The site on this Rhizobium Rap1a immunity protein domain-containing protein posed a mixed chemical problem. Its helices and loops interleaved hydrophobic side chains with acidic and basic ones, so an antibody Fv had to cover nonpolar surface without stranding nearby charges. All structures and binding effects here were predicted by a model, and none was measured.

Target sequence: MRIHPLLFLAYLILPPSNSALAANFMTVEQFQALCKSDQQGATNYMAGLLDSRAYLEHRFYESIRSQPTRAASWERLRERLLPEYCIPTSSAAQVTQELCHWLDTHELKSTTSMSAAVNRAFPKKFPCPEE

Starting Fv: VH: QVQLQQSGAELVKPGASVKLSCKASGYTFTSDIIYWVKQRPGQGLEWIGEIYMNYASSNFNEKFKSKATLTVDKSSSTAYMQLSSLTSEDSAVYYCTRRVKYFYWGQGTLVTVSA VL: DIQMTQSPASLSVSVGETVTITCRASENIYNKLAWYQQKQGKSPQLLVYAASKLRDGVPSRFSGSGSGTQYSLKINSLQSEDFGSYYCQHGSYLSLTFGGGTKLEIK

Predicted structure:
Amino acid sequence: MRIHPLLFLAYLILPPSNSALAANFMTVEQFQALCKSDQQGATNYMAGLLDSRAYLEHRFYESIRSQPTRAASWERLRERLLPEYCIPTSSAAQVTQELCHWLDTHELKSTTSMSAAVNRAFPKKFPCPEE
Amino acid sequence: QVQLQQSGAELVKPGASVKLSCKASGYTFTSDIIYWVKQRPGQGLEWIGEIYMNYASSNFNEKFKSKATLTVDKSSSTAYMQLSSLTSEDSAVYYCTRRVKYFYWGQGTLVTVSA
Amino acid sequence: DIQMTQSPASLSVSVGETVTITCRASENIYNKLAWYQQKQGKSPQLLVYAASKLRDGVPSRFSGSGSGTQYSLKINSLQSEDFGSYYCQHGSYLSLTFGGGTKLEIK
Repeated sequence: MRIHPLLFLAYLILPPSNSALAANFMTVEQFQALCKSDQQGATNYMAGLLDSRAYLEHRFYESIRSQPTRAASWERLRERLLPEYCIPTSSAAQVTQELCHWLDTHELKSTTSMSAAVNRAFPKKFPCPEE
Repeated sequence: QVQLQQSGAELVKPGASVKLSCKASGYTFTSDIIYWVKQRPGQGLEWIGEIYMNYASSNFNEKFKSKATLTVDKSSSTAYMQLSSLTSEDSAVYYCTRRVKYFYWGQGTLVTVSA
Repeated sequence: DIQMTQSPASLSVSVGETVTITCRASENIYNKLAWYQQKQGKSPQLLVYAASKLRDGVPSRFSGSGSGTQYSLKINSLQSEDFGSYYCQHGSYLSLTFGGGTKLEIK
């Protein structure tokens, strides 16, 4: 039994696609594939992304509390780095479903990272209520 | 629409404790902090402390550190404040508030401490 | 710790007058200041946020101004429904600090 060495080498030596894919674990294109074929996988990724955002928010909270004379600087940095949005549900599955639909109806570069996509989409999709 | 629903009025005796609740509804935030505020009759607004819902981390105005205890039930999105060793000075309306775009307030809970 | 000094503590005025309430912060608060109106028996109601931005539905006779450590709420042509208490509030991500309040009464 022999595997064709040129086919195996060609697969192994092919340069990776655009370096943007090598710089990101999850792109819009990959996430949209999960939206279609593995809804639980998409939900698990979203839950992780939202948990990471929540952890980062808490790190700002701790920094502000531990350095009260620098609180204004920390607050301004947080506002610049973390776009504000207000998700109207506690279900990660529902948030994921909404995002999957939004991505199908809006043009983003397929190599855009999912963390960048969420931070651009969610302020528009889930604006914070006025009252 | 009110996003914060507070528990009903309390009539309690001096020396007792009371536990007030504040149920948050409608929105999930990556940063969800419930703040507590005291207002005595005819007096101004006074910050008691706050609790970070996801981590149950709390911070207090030094004046209230020995008076108030803050807890959270994440599954029901409910924050609690327990006031201990009540005196007539603790008779007040107690508000919870949370920041969305700006601060939203609960309707307040009246606590009356009377012998 | 930021302290908010609000003045005057009370004010007796007539309908139609113009009123200015001031609030001074102990340090620069970068326009993170709100103004509230409170009617007796009610929770505080937001009027102005970010020092000068009017909440939707608040009458245009209300205006906020200021920067740094000095802020003002102005009420032009006072109406009968404007009587009550007013509070400034510095609110960062973590900190709630209130001015002492201004009781606005009918003369």

Numbering is sequential along each chain, rather than following an antibody scheme. Binder residues carry VH or VL; all others belong to the target. Each mutant was built on, and compared with, the best design so far, called the incumbent.

## Mutant 1: CDR-H1 and CDR-L3

Relative to the starting design, VH F29L with VL L94V was predicted to bind better, and became the incumbent. VH L29 rested on C86, as phenylalanine had. VL V94 kept leucine's contacts with Y61 and I64 and added R65, while neighbouring VL Y93 gained contacts with F60 and R78. Smaller side chains may have let the loops settle closer, but neither mutation could be credited separately.

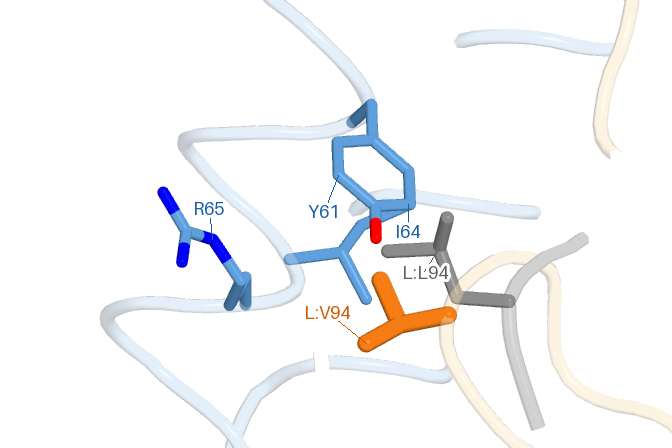
VL L94V beside target Y61, I64 and R65, with the old side chain gray, the new one orange and target residues blue. Here and below, any dashes link polar atoms that lie close in one sampled model; the description keeps to bonds found in a majority of the models.

## Mutant 2: CDR-H2

VH Y52M sent predicted binding up against the incumbent, and was carried forward. Methionine gave up tyrosine's hydrogen bond to the H58 backbone but still lay against H58 and Y61, and VH S57 now touched Y61 too. A flexible nonpolar chain apparently fitted these rings well enough to make that bond dispensable.

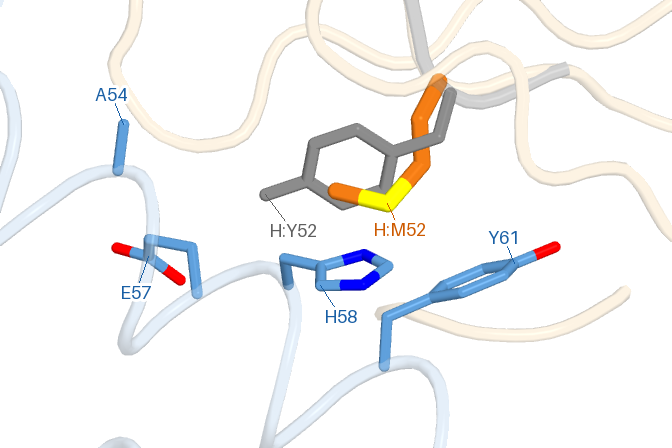
VH Y52M with target A54, E57, H58 and Y61.

## Mutant 3: CDR-H1

For VH T28P/S31H, the predicted call was no difference, and the incumbent stayed. Proline, which has no backbone NH, lost threonine's hydrogen bonds to the I87 and T89 backbones and leaned on T89 and S90 instead. VH H31 exchanged serine's contact with E57 for a hydrogen bond to E84. Gains and losses may have cancelled.

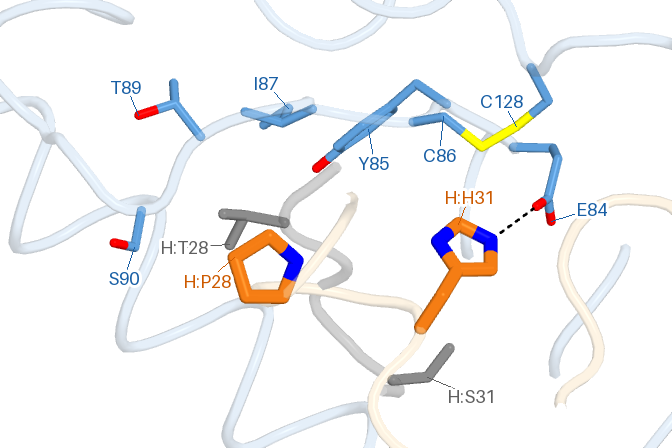
VH T28P/S31H with target E84, C86, I87, T89 and S90.

## Mutant 4: CDR-L3

What VL S92Y did, basically, was leave predicted binding as it was, so it was not kept. Serine had only grazed E75, whereas tyrosine packed against E75 and E79 and hydrogen-bonded to the latter. Covering carboxylates costs them water, which may have offset the new contacts.

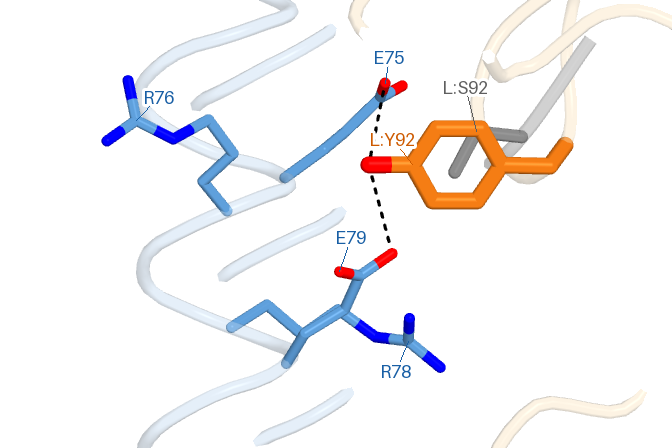
VL S92Y with target E75, R76, R78 and E79.

## Mutant 5: CDR-L2

Relative to the incumbent, VL R55K was predicted to bind about the same, and was set aside. Arginine had just brushed E131, and lysine made no lasting contact. A charge-preserving swap at the rim presumably had little to alter.

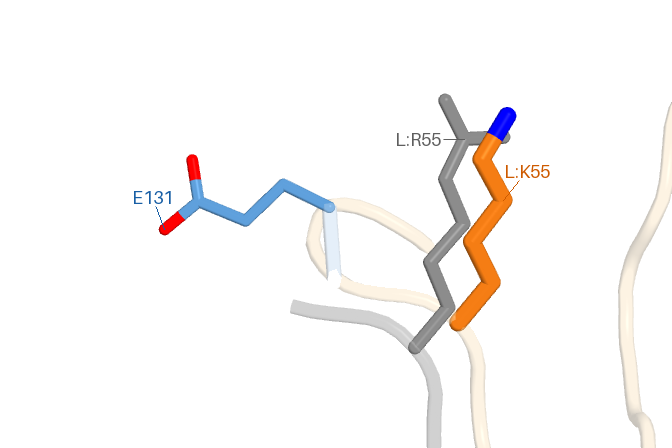
VL R55K near target E131.

## Mutant 6: CDR-L3

With VL V94F, predicted binding went down, and valine stayed. Phenylalanine retained Y61 and I64 and reached F60 and R78, but let go of R65. Meanwhile VL Y93 lost its contact with F60 and its hydrogen bond to the E57 backbone, suggesting that the new ring crowded its neighbour.

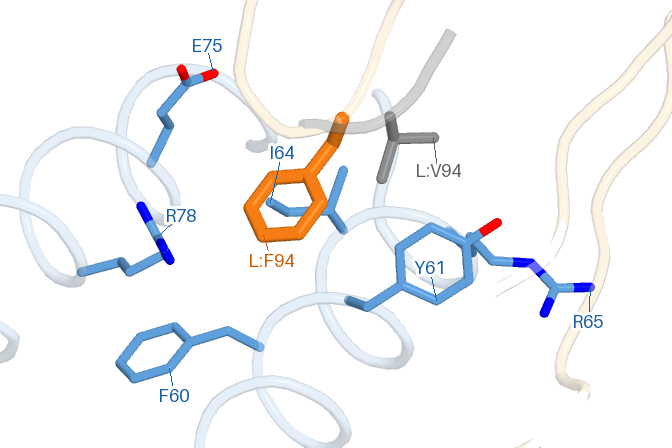
VL V94F with target F60, Y61, I64, R65 and R78.

## Mutant 7: CDR-H2 and CDR-H3

The predicted call on VH N59D/R99L/V100I/Y104L was worse, and the set was dropped. VH D59 stayed on R65 and added a backbone hydrogen bond to Y61. VH L99 removed a positive charge near R78 but formed no stable contact. VH I100 held C86 and C128 while losing P129, and VH L104 forfeited tyrosine's hydrogen bonds to the P129 and E131 backbones. A weakened hold on the target's tail was a plausible cause, though no mutation was isolated.

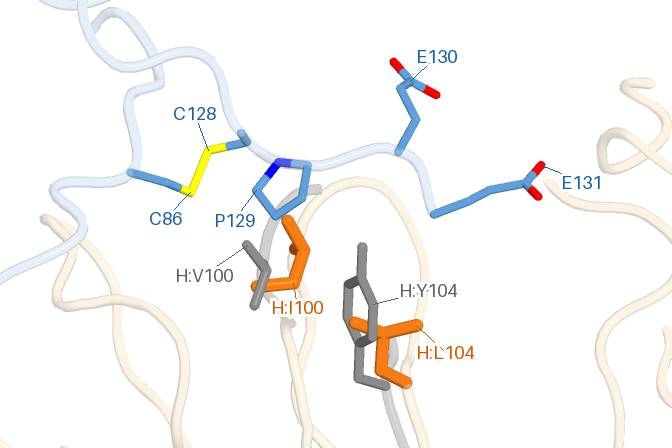
VH V100I/Y104L with target C86, C128, P129, E130 and E131.

## Mutant 8: CDR-H2

VH S57Y reduced predicted binding, so serine remained. Serine had touched Y61 and hydrogen-bonded to E62; tyrosine spread over H58, Y61 and R65 and bonded to R65 instead. The lost E62 bond may have mattered, but the contacts did not clearly explain the decline.

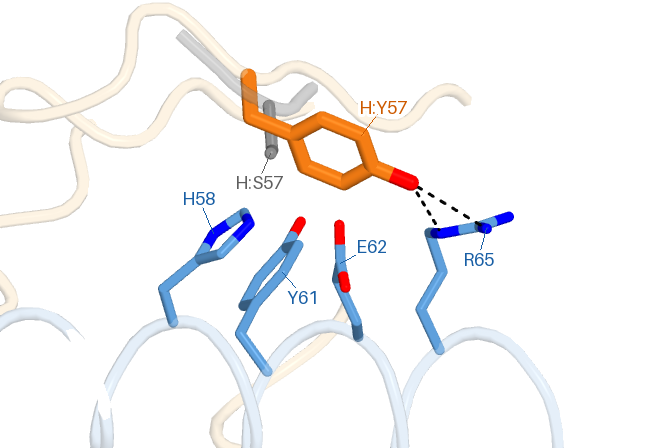
VH S57Y with target H58, Y61, E62 and R65.

## Mutant 9: CDR-H3 and the VL loops

Relative to the incumbent, VH V100K with VL K32I/D56N/V94I was predicted to bind far worse, and was discarded. VH K100 brought a charge against C86 and C128 and lost P129, while VL I32 traded the salt bridge with E79 for contact with A72. VL N56 remained marginal, and VL I94 kept valine's partners. The likeliest culprits were the charge added at a nonpolar patch and the one removed beside an acid.

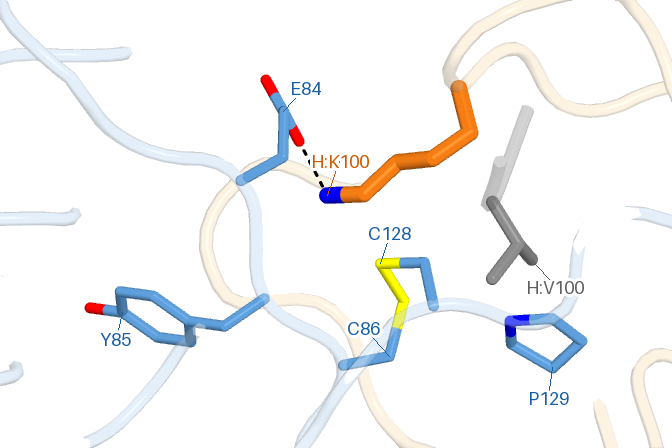
VH V100K with target E84, Y85, C86, C128 and P129.

## Mutant 10: CDR-H3, CDR-L1 and CDR-L2

VH Y102K/Y104F with VL Y30D/D56Y left predicted binding flat, and the incumbent stood. VH K102 lay along E130 and E131 much as tyrosine had, while VH F104, lacking a hydroxyl, lost the bonds to the P129 and E131 backbones. VL D30 replaced packing on A72 and R76 with a salt bridge to R76, and VL Y56 hardly reached the target. Either these positions were tolerant or their effects balanced.

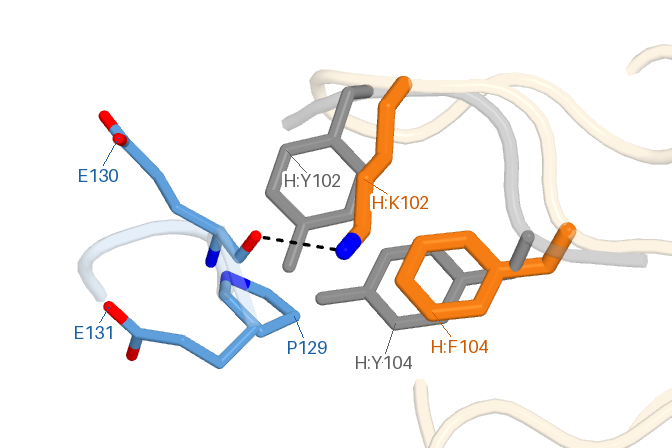
VH Y102K/Y104F with target P129, E130 and E131.

## Mutant 11: CDR-H1

For VH Y27D, the predicted call was worse, and tyrosine was retained. Its ring had covered C86, I87, P88 and P129, whereas aspartate only skimmed the first three. VH T28 also lost its hydrogen bonds to I87 and T89, and VH L29 left C86. The ring therefore seemed to anchor the surrounding loop.

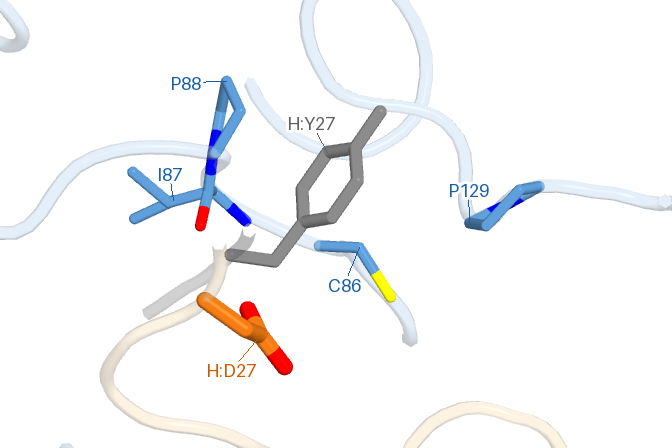
VH Y27D with target C86, I87, P88 and P129.

## Mutant 12: CDR-H1 and CDR-H2

VH Y27R/N59K lowered predicted binding and was not adopted. VH R27 scarcely touched the patch that tyrosine had covered, and VH V100 lost P129. VH K59 still lay against R65, now with a like charge, and may have shared the blame. With aspartate and arginine both losing the packing at VH 27, the missing ring seemed more important than the sign of the charge.

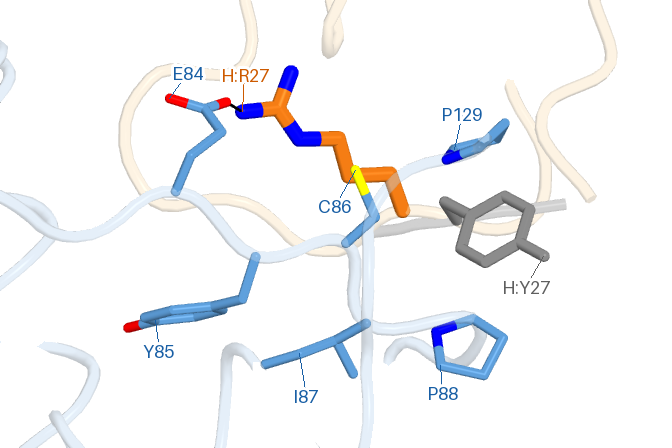
VH Y27R with target E84, C86, I87, P88 and P129.

## Mutant 13: CDR-L1

Relative to the incumbent, VL K32Y was predicted to bind worse, so lysine stayed. Tyrosine packed on E75, R76 and E79, but turned the E79 salt bridge into a neutral hydrogen bond. VL Y93 lost E75, and new salt bridges from VH R99 to E75 and E79 did not compensate. Together with mutant 9, this suggested a preference for positive charge at VL 32.

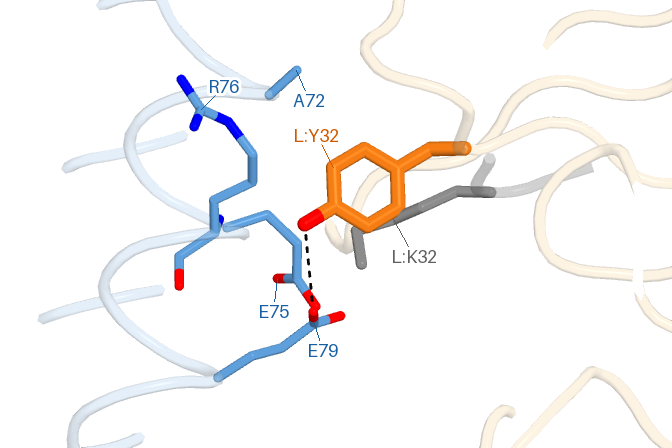
VL K32Y with target A72, E75, R76 and E79.

## Mutant 14: CDR-H2, CDR-H3 and CDR-L3

VH M52L/Y55F/V100I with VL Y93R moved predicted binding up, and became the incumbent. VH L52 kept H58 and Y61, VH F55 kept A54, Y55 and H58, and VH I100 held C86 and P129 but not C128. VH N59 gained a hydrogen bond to R65, while VH S57 lost Y61 and E62. VL R93 surrendered tyrosine's hydrogen bonds to E57 and most of its packing, and sat against the like-charged R78. Better nonpolar fit in VH may have outweighed this, but the contacts did not account for the gain.

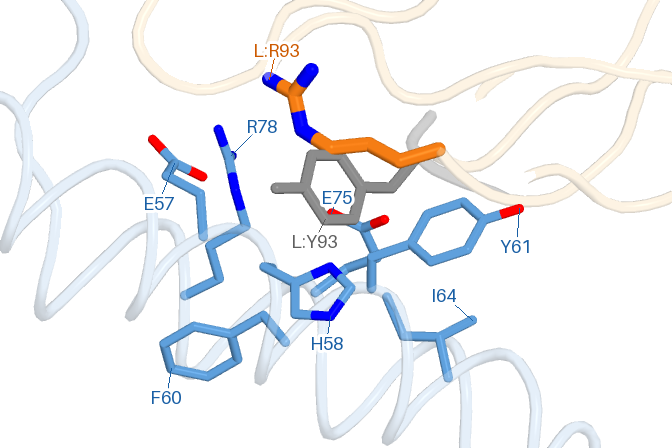
VL Y93R with target E57, F60, Y61, I64, E75 and R78.

## Mutant 15: CDR-H1 and CDR-L2

For VH G26P/L29F/S31G with VL R55N, the predicted call was far worse, and the incumbent remained. VH P26 lost glycine's backbone hydrogen bond with T89. VH F29 left C86 for L50, A54 and I87, taking over the I87 backbone bond from VH T28, and VH Y27 slid off C86 and P129. VH G31 loosened contact with E57, while VL N55 stayed peripheral. CDR-H1 appeared to have shifted out of register, though no single mutation could be blamed.

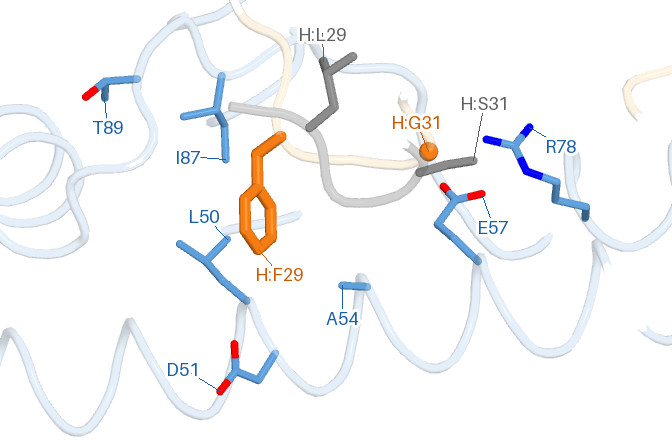
VH L29F/S31G with target L50, A54, E57 and I87.

## What the predictions favored

The best design was mutant 14, which carried VH F29L/Y52L/Y55F/V100I and VL Y93R/L94V. It was predicted to bind far better than the start, with a confidently modelled interface.

Final Fv: VH: QVQLQQSGAELVKPGASVKLSCKASGYTLTSDIIYWVKQRPGQGLEWIGEILMNFASSNFNEKFKSKATLTVDKSSSTAYMQLSSLTSEDSAVYYCTRRIKYFYWGQGTLVTVSA VL: DIQMTQSPASLSVSVGETVTITCRASENIYNKLAWYQQKQGKSPQLLVYAASKLRDGVPSRFSGSGSGTQYSLKINSLQSEDFGSYYCQHGSRVSLTFGGGTKLEIK

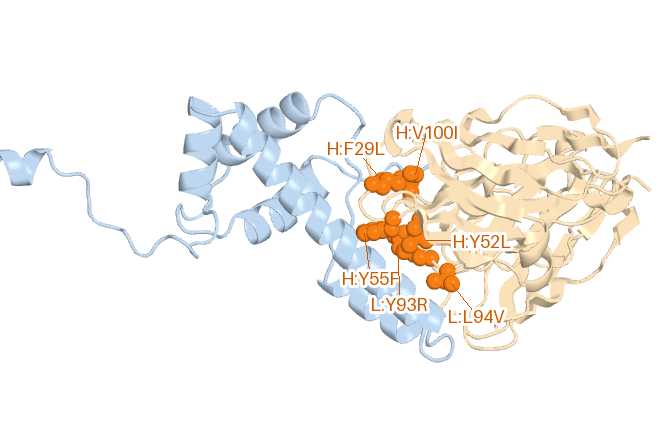
The final complex, with the target pale blue, the binder pale orange and side chains that differ from the start as orange spheres.

On the target's loops, the predictions favored an aromatic ring at VH 27 over C86, I87, P88 and P129, flanked by aliphatic side chains at VH 29 and VH 100, with CDR-H1 backbone bonds to I87 and T89. On the helices, they favored methionine or leucine at VH 52 against H58 and Y61, a ring at VH 55, a small polar residue at VH 57 and compact valine at VL 94. Lysine at VL 32 suited E79, and VH K101 paired with E130, although it was never varied.

The changes to avoid were charges at VH 27 and probably VH 100, bulky rings at VH 57 or VL 94, loss of the VL 32 charge, and displacement of CDR-H1. Extra contacts alone did not reliably improve predicted binding.